The target is ribosomal RNA large subunit methyltransferase E from bacteria.

Target sequence: MCSQPPVRRSGAIPRGSPYHGAFGGVRKADRHSGAGSCGDRAGSLLQFCRQRIAVKKVRDHYFHRAKREGYAARSAYKLEEVDQKHRLLHKGMRVLDLGCYPGSWLQYVAKHIGSEGRALGVDLQPVDIGFPKHIRTLQGDVFALTPEQLPPEPFDLILSDMAPRTSGIRSLDADRSYALNQQVLVLSEQHLQLEGNLLVKAFQGAPFEQLRQDFRKVFKKVCICKPRSSRSESVEIFLLGQSKRR

Starting minibinder sequence: MARRRRLFTDEELDAAYEEFRRQGLSPEQARLGKKLLAARNEHAFEVGIEATEELRRRQIRNVLRFLQRVAPDR

Structure prediction before any mutation:
Amino acid sequence: MCSQPPVRRSGAIPRGSPYHGAFGGVRKADRHSGAGSCGDRAGSLLQFCRQRIAVKKVRDHYFHRAKREGYAARSAYKLEEVDQKHRLLHKGMRVLDLGCYPGSWLQYVAKHIGSEGRALGVDLQPVDIGFPKHIRTLQGDVFALTPEQLPPEPFDLILSDMAPRTSGIRSLDADRSYALNQQVLVLSEQHLQLEGNLLVKAFQGAPFEQLRQDFRKVFKKVCICKPRSSRSESVEIFLLGQSKRR
Amino acid sequence: MARRRRLFTDEELDAAYEEFRRQGLSPEQARLGKKLLAARNEHAFEVGIEATEELRRRQIRNVLRFLQRVAPDR
């Protein structure tokens, strides 16, 4: 893939939100993908090309589907897959979406909770989507949220698709990822209804088992989810806590 | 060029460790709490958050509640 389509990453340095760092960012920082070298021996090159074509086709499908269906980003289909399997969303629910920019998860949530439901999205970046009145966004920092910024009624479901910006130092990035999800657990203790559910983005790696053990202390059931719409080379996974304990 | 104050200084992190210990957390749990507060420094620097006493106290309280929730059974 030599030259790019005019897509751009636009050569411009992306100013990602800290919530959408290289761990799960669209930045493609997944060097752990299977993109091998092109050292040539004839058979290797052909097999390498076939692998890259298959990955590109998967990305093109969800990208085009997102455009056709009006979603701000293809990440909506990650939530769709988990929701269809675990029945997370029902009409009338109150939903909190942490790290909501650019708004694709809120778009999906809005479709499934109906006009009697309520959703609030929180992100450091503003969301430029016109939502119905029952779907709101708040420009804010999850480490600095105050109770006055949140509705008084507890949420039935909390969602987090956040990851920290990478420093390039694995131990620091792992600690920051864990601290981010620990803060989501703090918010869940304060704002998630008993028996409510929590879905967070996580990464396979050193702190994941500790996070999973923390979830078992808080939730009656804990599931690991790897959506098919995630890029196969990504180490991202989702951790679902079901039925918050007393 | 003015440098932004960290959310927690090293002295404030040490004081938080001692507070976690006073609240009955094990040394291992208090060390985890200190690490969680320290990771907030990196976030606060990246976002540009102004450090206030109210914000620091809230972070310590939130981390303490979390650690008490996930502490091993006795």
């Amino acid at each position: 893939m030599c030259s790019q389509p005019p897509v751009r990453r636009s050569g411009a340095i992306p100013r990602g939100s800290p919530y959408h760092g290289a761990f799960g960012g669209v930045r493609k920082a997944d060097r752990h993908s299977g993109a091998g070298s092109c050292g040539d021996r004839a058979g290797s090159l052909l097999q390498f090309c076939r692998q890259r074509i298959a990955v590109k086709k998967v990305r093109d499908h969800y990208f085009h589907r997102a455009k056709r269906e009006g979603y701000a980003a293809r990440s909506a289909y990650k939530l769709e897959e988990v929701d269809q399997k675990h029945r997370l969303l029902h009409k009338g629910m109150r939903v909190l979406d942490l790290g909501c920019y650019p708004g694709s998860w809120l778009q999906y949530v809005a479709k499934h909770i109906g006009s009697e439901g309520r959703a609030l999205g929180v992100d450091l970046q503003p969301v430029d989507i016109g939502f119905p009145k029952h779907i709101r966004t708040l420009q804010g920092d999850v480490f600095a949220l105050t109770p006055e910024q949140l509705p008084p009624e507890p949420f039935d479901l909390i969602l987090s698709d956040m990851a920290p910006r990478t420093s390039g130092i694995r131990s620091l990035d792992a600690d920051r990822s864990y601290a981010l999800n620990q803060q989501v657990l703090v918010l869940s203790e304060q704002h998630l209804q008993l028996e409510g559910n929590l879905l967070v983005k996580a990464f396979q790696g050193a702190p994941f088992e500790q996070l999973r053990q923390d979830f078992r202390k808080v939730f009656k059931k804990v599931c690991i989810c790897k959506p098919r719409s995630s890029r196969s080379e990504s180490v991202e996974i989702f951790l679902l806590g079901q039925s918050k304990r007393r | 060029m003015a440098r932004r104050r960290r959310l927690f200084t090293d002295e404030e992190l040490d004081a938080a460790y001692e507070e976690f210990r006073r609240q009955g957390l094990s040394p291992e749990q208090a060390r985890l709490g200190k690490k969680l507060l320290a990771a907030r420094n990196e976030h606060a620097f990246e976002v540009g958050i102004e450090a206030t006493e109210e914000l620091r106290r809230r972070q310590i309280r939130n981390v303490l509640r979390f650690l008490q929730r996930v502490a091993p059974d006795r």

All structures were computer models, and every effect on binding was predicted from them rather than measured.

The first variant, R40Q, was predicted to weaken binding greatly. In the binder's second helix, Arg40 had rested against the target's Phe143 and hydrogen-bonded to its Gln182 and Gln183. With the shorter, neutral glutamine, the binder could not be placed reliably, suggesting that the starting design depended on arginine's reach.

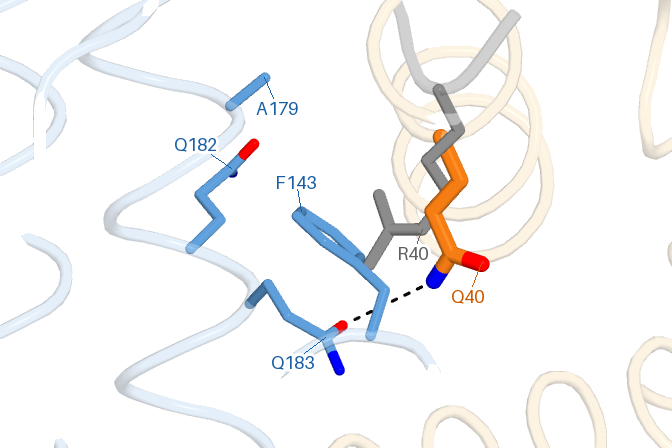
R40Q near the target's Phe143, Ala179, Gln182 and Gln183, with the old side chain gray, the new one orange and target residues blue. In every panel, a dashed line is a polar contact in that particular model; the discussion ignores those that don't recur across predictions.

A39I, one position earlier, gave a predicted gain. Ala39 had touched only the target's Arg176, whereas isoleucine also reached Asp175 and Ala179. The larger nonpolar side chain probably filled space along this target helix, outweighing the loss of a salt bridge between the binder's Glu46 and Arg176. This variant became the current lead.

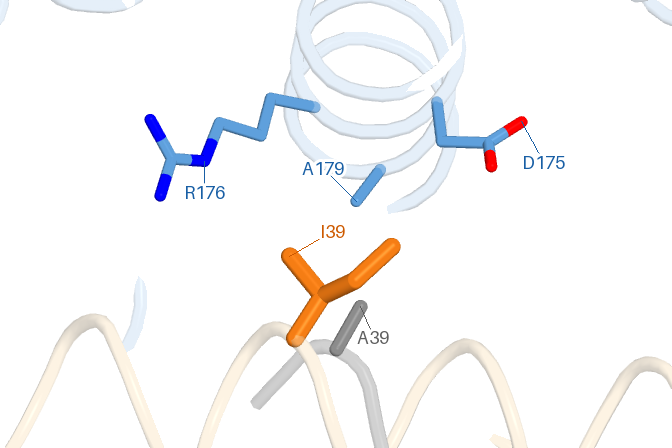
A39I beside the target's Asp175, Arg176 and Ala179.

Together, R6K, F45Y, E46L and R69H were computed to be strongly unfavorable. Binder positions 6 and 45 had no lasting target contact before or after, and Glu46 had only grazed the target's Arg165. Arg69, in the third helix, had lain against the target's Glu189 and Val218 and hydrogen-bonded to the Leu185 backbone. Histidine kept none of this, making it the likeliest cause, though it was not tested alone.

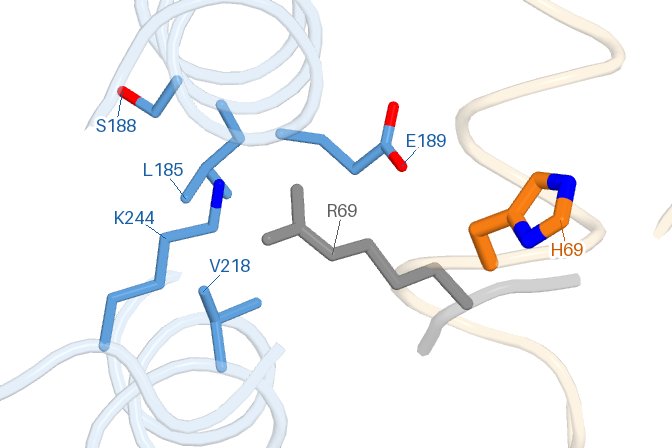
R69H with the target's Leu185, Ser188, Glu189, Val218 and Lys244.

I39M left predicted affinity essentially unchanged. Methionine covered the target's Asp175, Arg176 and Ala179 as isoleucine had, so the site seemed to accept either nonpolar shape. The current lead kept Ile39.

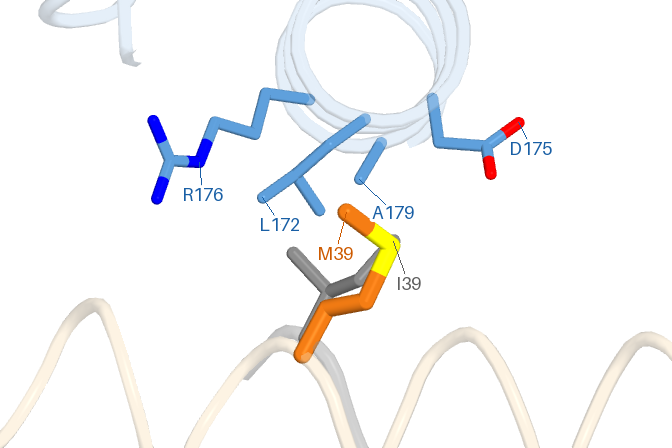
I39M alongside the target's Leu172, Asp175, Arg176 and Ala179.

A variant with K35M, L36R, V47M and N62S showed a large predicted loss, and its position on the target was uncertain. Methionine could not replace Lys35's salt bridge to the target's Asp175, and arginine brought bulk and charge where Leu36 had nestled against the target's Tyr178, Ala179 and Gln182. Binder Asn62 had touched the target's Val186, while Val47 had been peripheral. The individual effects could not be separated.

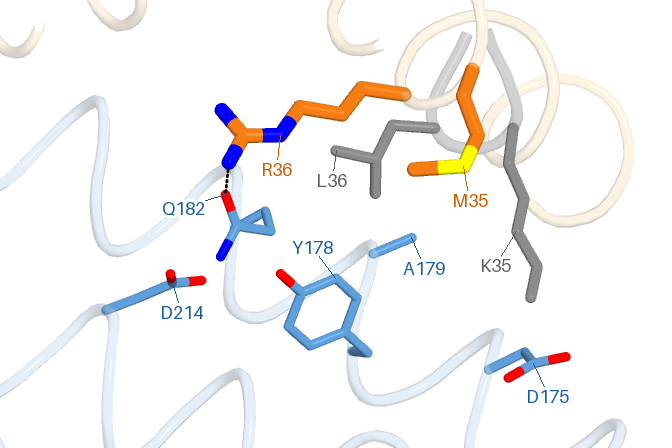
L36R and K35M with the target's Asp175, Tyr178, Ala179, Gln182 and Asp214.

Pairing R6W with E46R was computed to be roughly neutral. Binder position 6 still made no persistent contact. Arg46 leaned on the target's Arg165 but brought positive charge close to both it and Arg176, so added contact and repulsion may have offset each other. Neither substitution was kept.

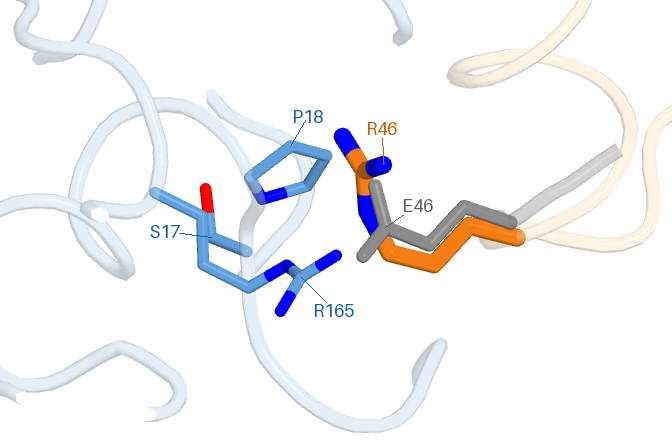
E46R near the target's Ser17, Pro18 and Arg165.

The combination of I39L, F45L, F66H and R69Q was expected to reduce affinity. The binder shifted, and Leu39 touched only Asp175 of the target patch that isoleucine had covered. In the third helix, His66 stayed on the target's Gln182 and Leu185 but traded Asp214 for Val186, while Gln69 lost the hydrogen bond to the Leu185 backbone. Position 45 remained out of contact. Several small losses may have added up.

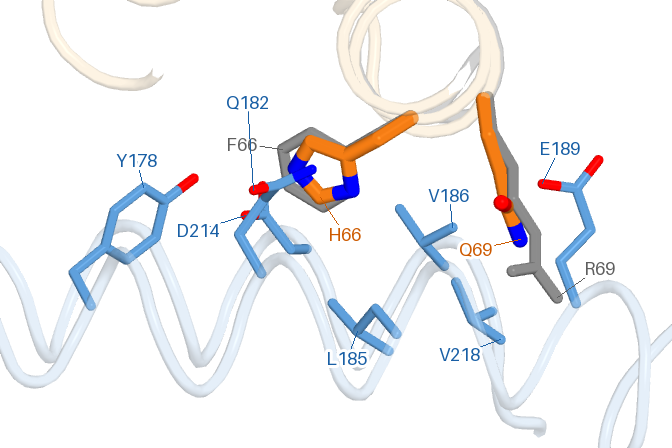
F66H and R69Q among the target's Tyr178, Gln182, Leu185, Val186, Glu189, Asp214 and Val218.

R6F with Q59K was predicted to weaken binding sharply. Position 6 again stayed clear of the target, and Lys59, in the third helix, preserved glutamine's hydrogen bond to the target's Phe143 backbone. Nearby, binder Ile49 left the target's Asp141, and binder Arg58 lost its hydrogen bond to the Ala144 backbone. Lysine may have disturbed the fit against this loop, but the contacts did not fully explain so large a loss.

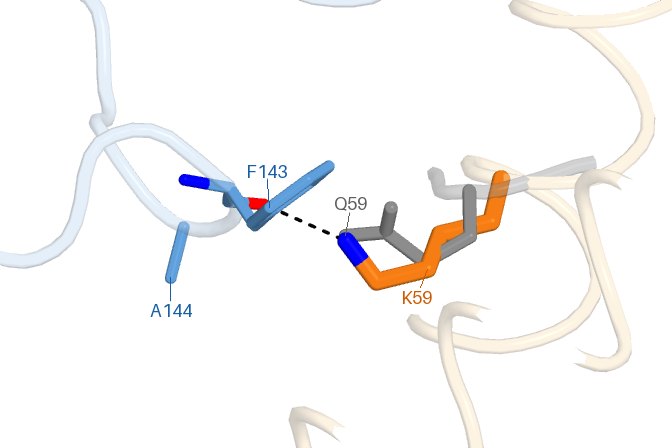
Q59K next to the target's Phe143 and Ala144.

Combining R40Q with A44L was expected to enhance affinity. Gln40 gave up arginine's hydrogen bonds to the target's Gln182 and Gln183 but stayed against Phe143. One helical turn away, Leu44 reached the same aromatic residue, which alanine had not. Since R40Q alone had been unfavorable in the starting design, this new nonpolar contact plausibly compensated, although Ile39 was now present too. Both substitutions entered the current lead.

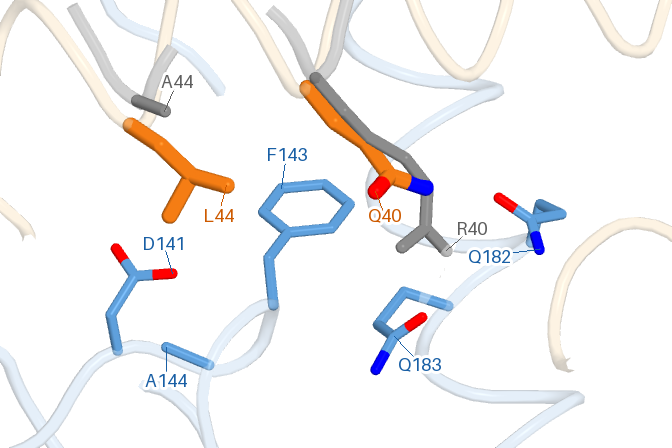
R40Q and A44L with the target's Asp141, Phe143, Ala144, Gln182 and Gln183.

K35V produced a large predicted loss. Binder Lys35 had lain along the target's Asp175 and formed a salt bridge with it, while the short, uncharged valine made no lasting contact. This single substitution pointed to a need for length and positive charge opposite the aspartate.

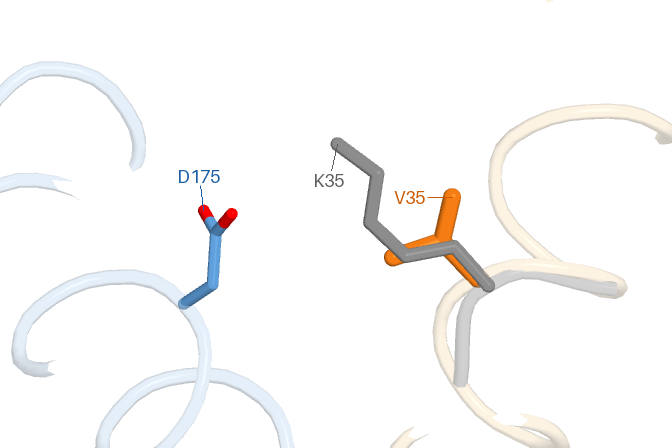
K35V opposite the target's Asp175.

The reversion I39A was computed to be highly unfavorable. Alanine still touched the target's Asp175 and Arg176 but fell short of Ala179. Binder Glu46 regained its salt bridge to Arg176, yet this apparently could not make up for the missing nonpolar bulk.

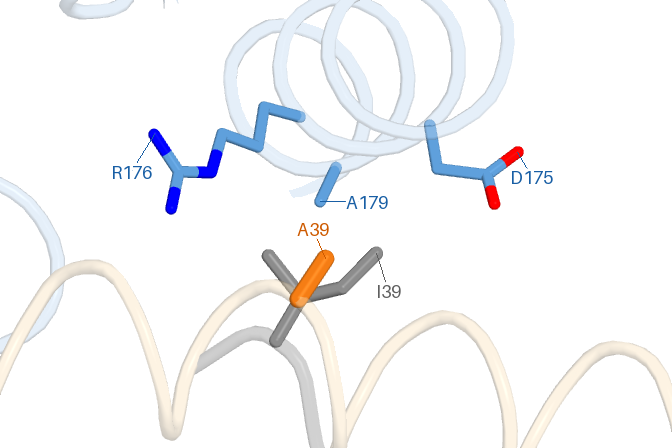
I39A beside the target's Asp175, Arg176 and Ala179.

L44R was expected to reduce affinity severely. Binder Leu44 had sat against the target's Phe143, and with arginine there, no dependable binding arrangement emerged. A long, charged side chain was probably a poor substitute for leucine against this hydrophobic residue.

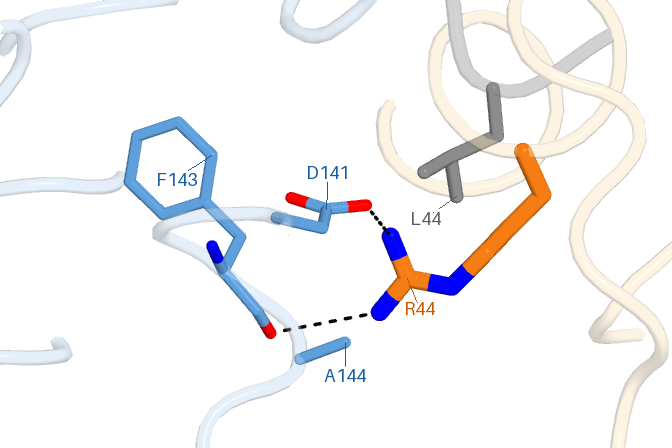
L44R near the target's Asp141, Phe143 and Ala144.

A variant carrying L32F, Q59N, R65F and A71Q was predicted to strengthen binding. Binder Phe32 settled against the target's Tyr178, which leucine had only brushed. In the loop after the third helix, Gln71 hydrogen-bonded to the target's Tyr178 and Asp214, replacing alanine's backbone hydrogen bond to Lys217. Asn59 preserved the bond to the Phe143 backbone, and Phe65 lay against the target's Glu189 in place of arginine's salt bridge. The binder's Glu46 also paired with Arg176 again. Fuller engagement of Tyr178 was a plausible reason for the gain, but no substitution was isolated. All four were carried into the current lead.

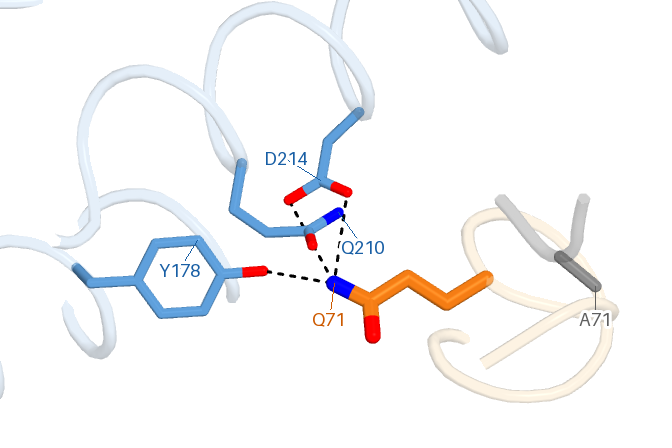
A71Q with the target's Tyr178, Gln210 and Asp214.

R58M together with F66D led to a large predicted loss, with no trustworthy placement of the binder. Arg58 had only skimmed the target loop from Ala144 to Thr146, whereas Phe66 had covered the target's Gln182, Leu185 and Val186. Putting a small, charged aspartate on that largely nonpolar surface was the more likely cause.

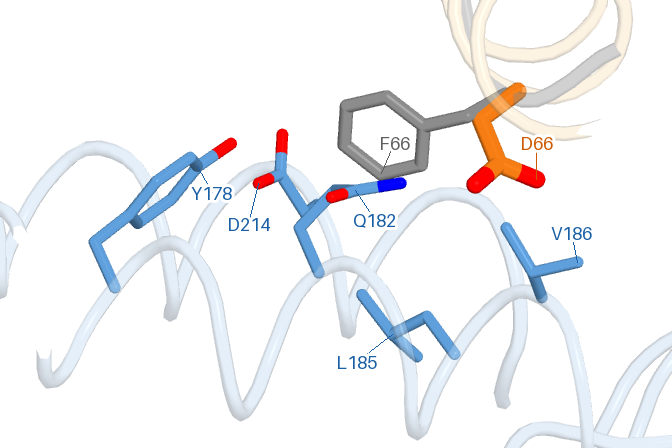
F66D laid onto the earlier design's pose, with the target's Tyr178, Gln182, Leu185, Val186 and Asp214.

The set I49L, F66T, R69A and Q71S was predicted to weaken binding substantially. Leu49 kept isoleucine's contact with the target's Asp141, but the other replacements were all smaller than the originals. Thr66 hydrogen-bonded to the target's Gln182 while abandoning Leu185 and Val186, Ala69 lost the salt bridge to Glu189, and Ser71 no longer reached Tyr178 or Asp214. Binder Leu44 and Asn59 also let go of Phe143, suggesting that the interface had loosened more widely.

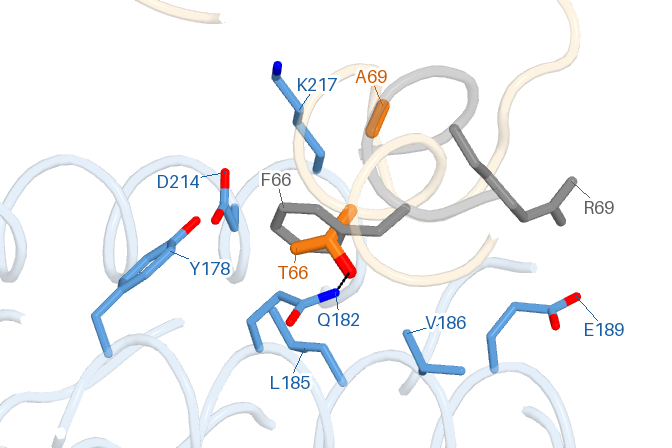
F66T and R69A among the target's Tyr178, Gln182, Leu185, Val186, Glu189, Asp214 and Lys217.

Q40L with F65H was computed to be strongly unfavorable. Leu40 touched the target's Phe143 as glutamine had, but binder Leu44 lost its contact with that residue and Asn59 lost its hydrogen bond to it. His65 made only glancing contact with the target's Glu189. Leucine may have disrupted the arrangement around Phe143, though the change at position 65 could also have contributed.

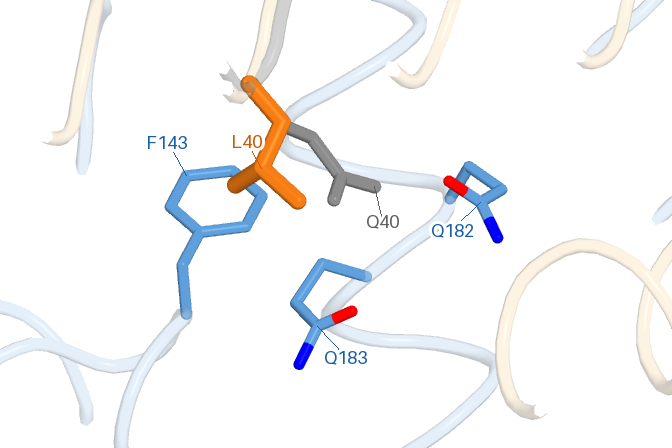
Q40L near the target's Phe143, Gln182 and Gln183.

The best design overall carried L32F, A39I, R40Q, A44L, Q59N, R65F and A71Q. It showed a large predicted gain over the starting design, and its interface was modelled with confidence.

Final sequence: MARRRRLFTDEELDAAYEEFRRQGLSPEQARFGKKLLAIQNEHLFEVGIEATEELRRRNIRNVLFFLQRVQPDR

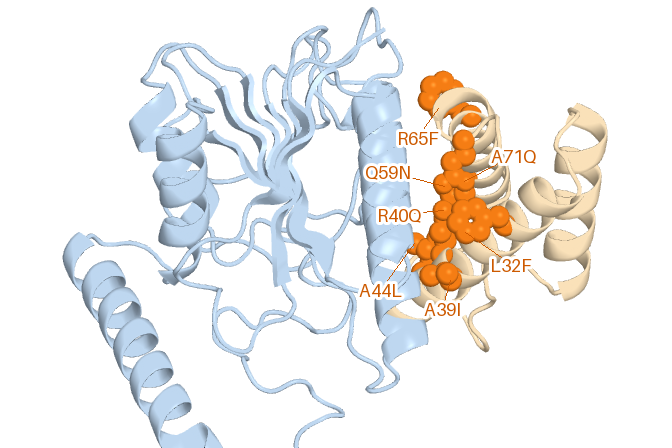
The whole final complex, with the target pale blue, the binder pale orange and side chains that differ from the start shown as orange spheres.

Overall, the predictions favored a binder that covered the target helix from Asp175 to Glu189 and the loop around Phe143. In the binder's second helix, the best-supported preferences were lysine at 35 to pair with Asp175, isoleucine or methionine at 39 to reach Ala179, and leucine at 44 against Phe143. Position 40 suited arginine, or glutamine when Ile39 and Leu44 were present. The lead also retained Leu36 against the target's Tyr178 and Ala179, and His43 hydrogen-bonded to its Asp141.

On evidence from combined substitutions only, the predictions also favored aromatic residues at binder positions 32, 65 and 66, with Phe66 covering the target's Leu185 and Val186. Likewise favored were an amide at 59 for the Phe143 backbone, arginine at 69 for Glu189, and glutamine at 71 for Tyr178 and Asp214. Binder positions 6 and 45 offered no lasting contact. The predictions argued against shortening the side chains at 35, 39, 66 or 69, and against placing charge on the nonpolar surfaces met by 36, 44 and 66.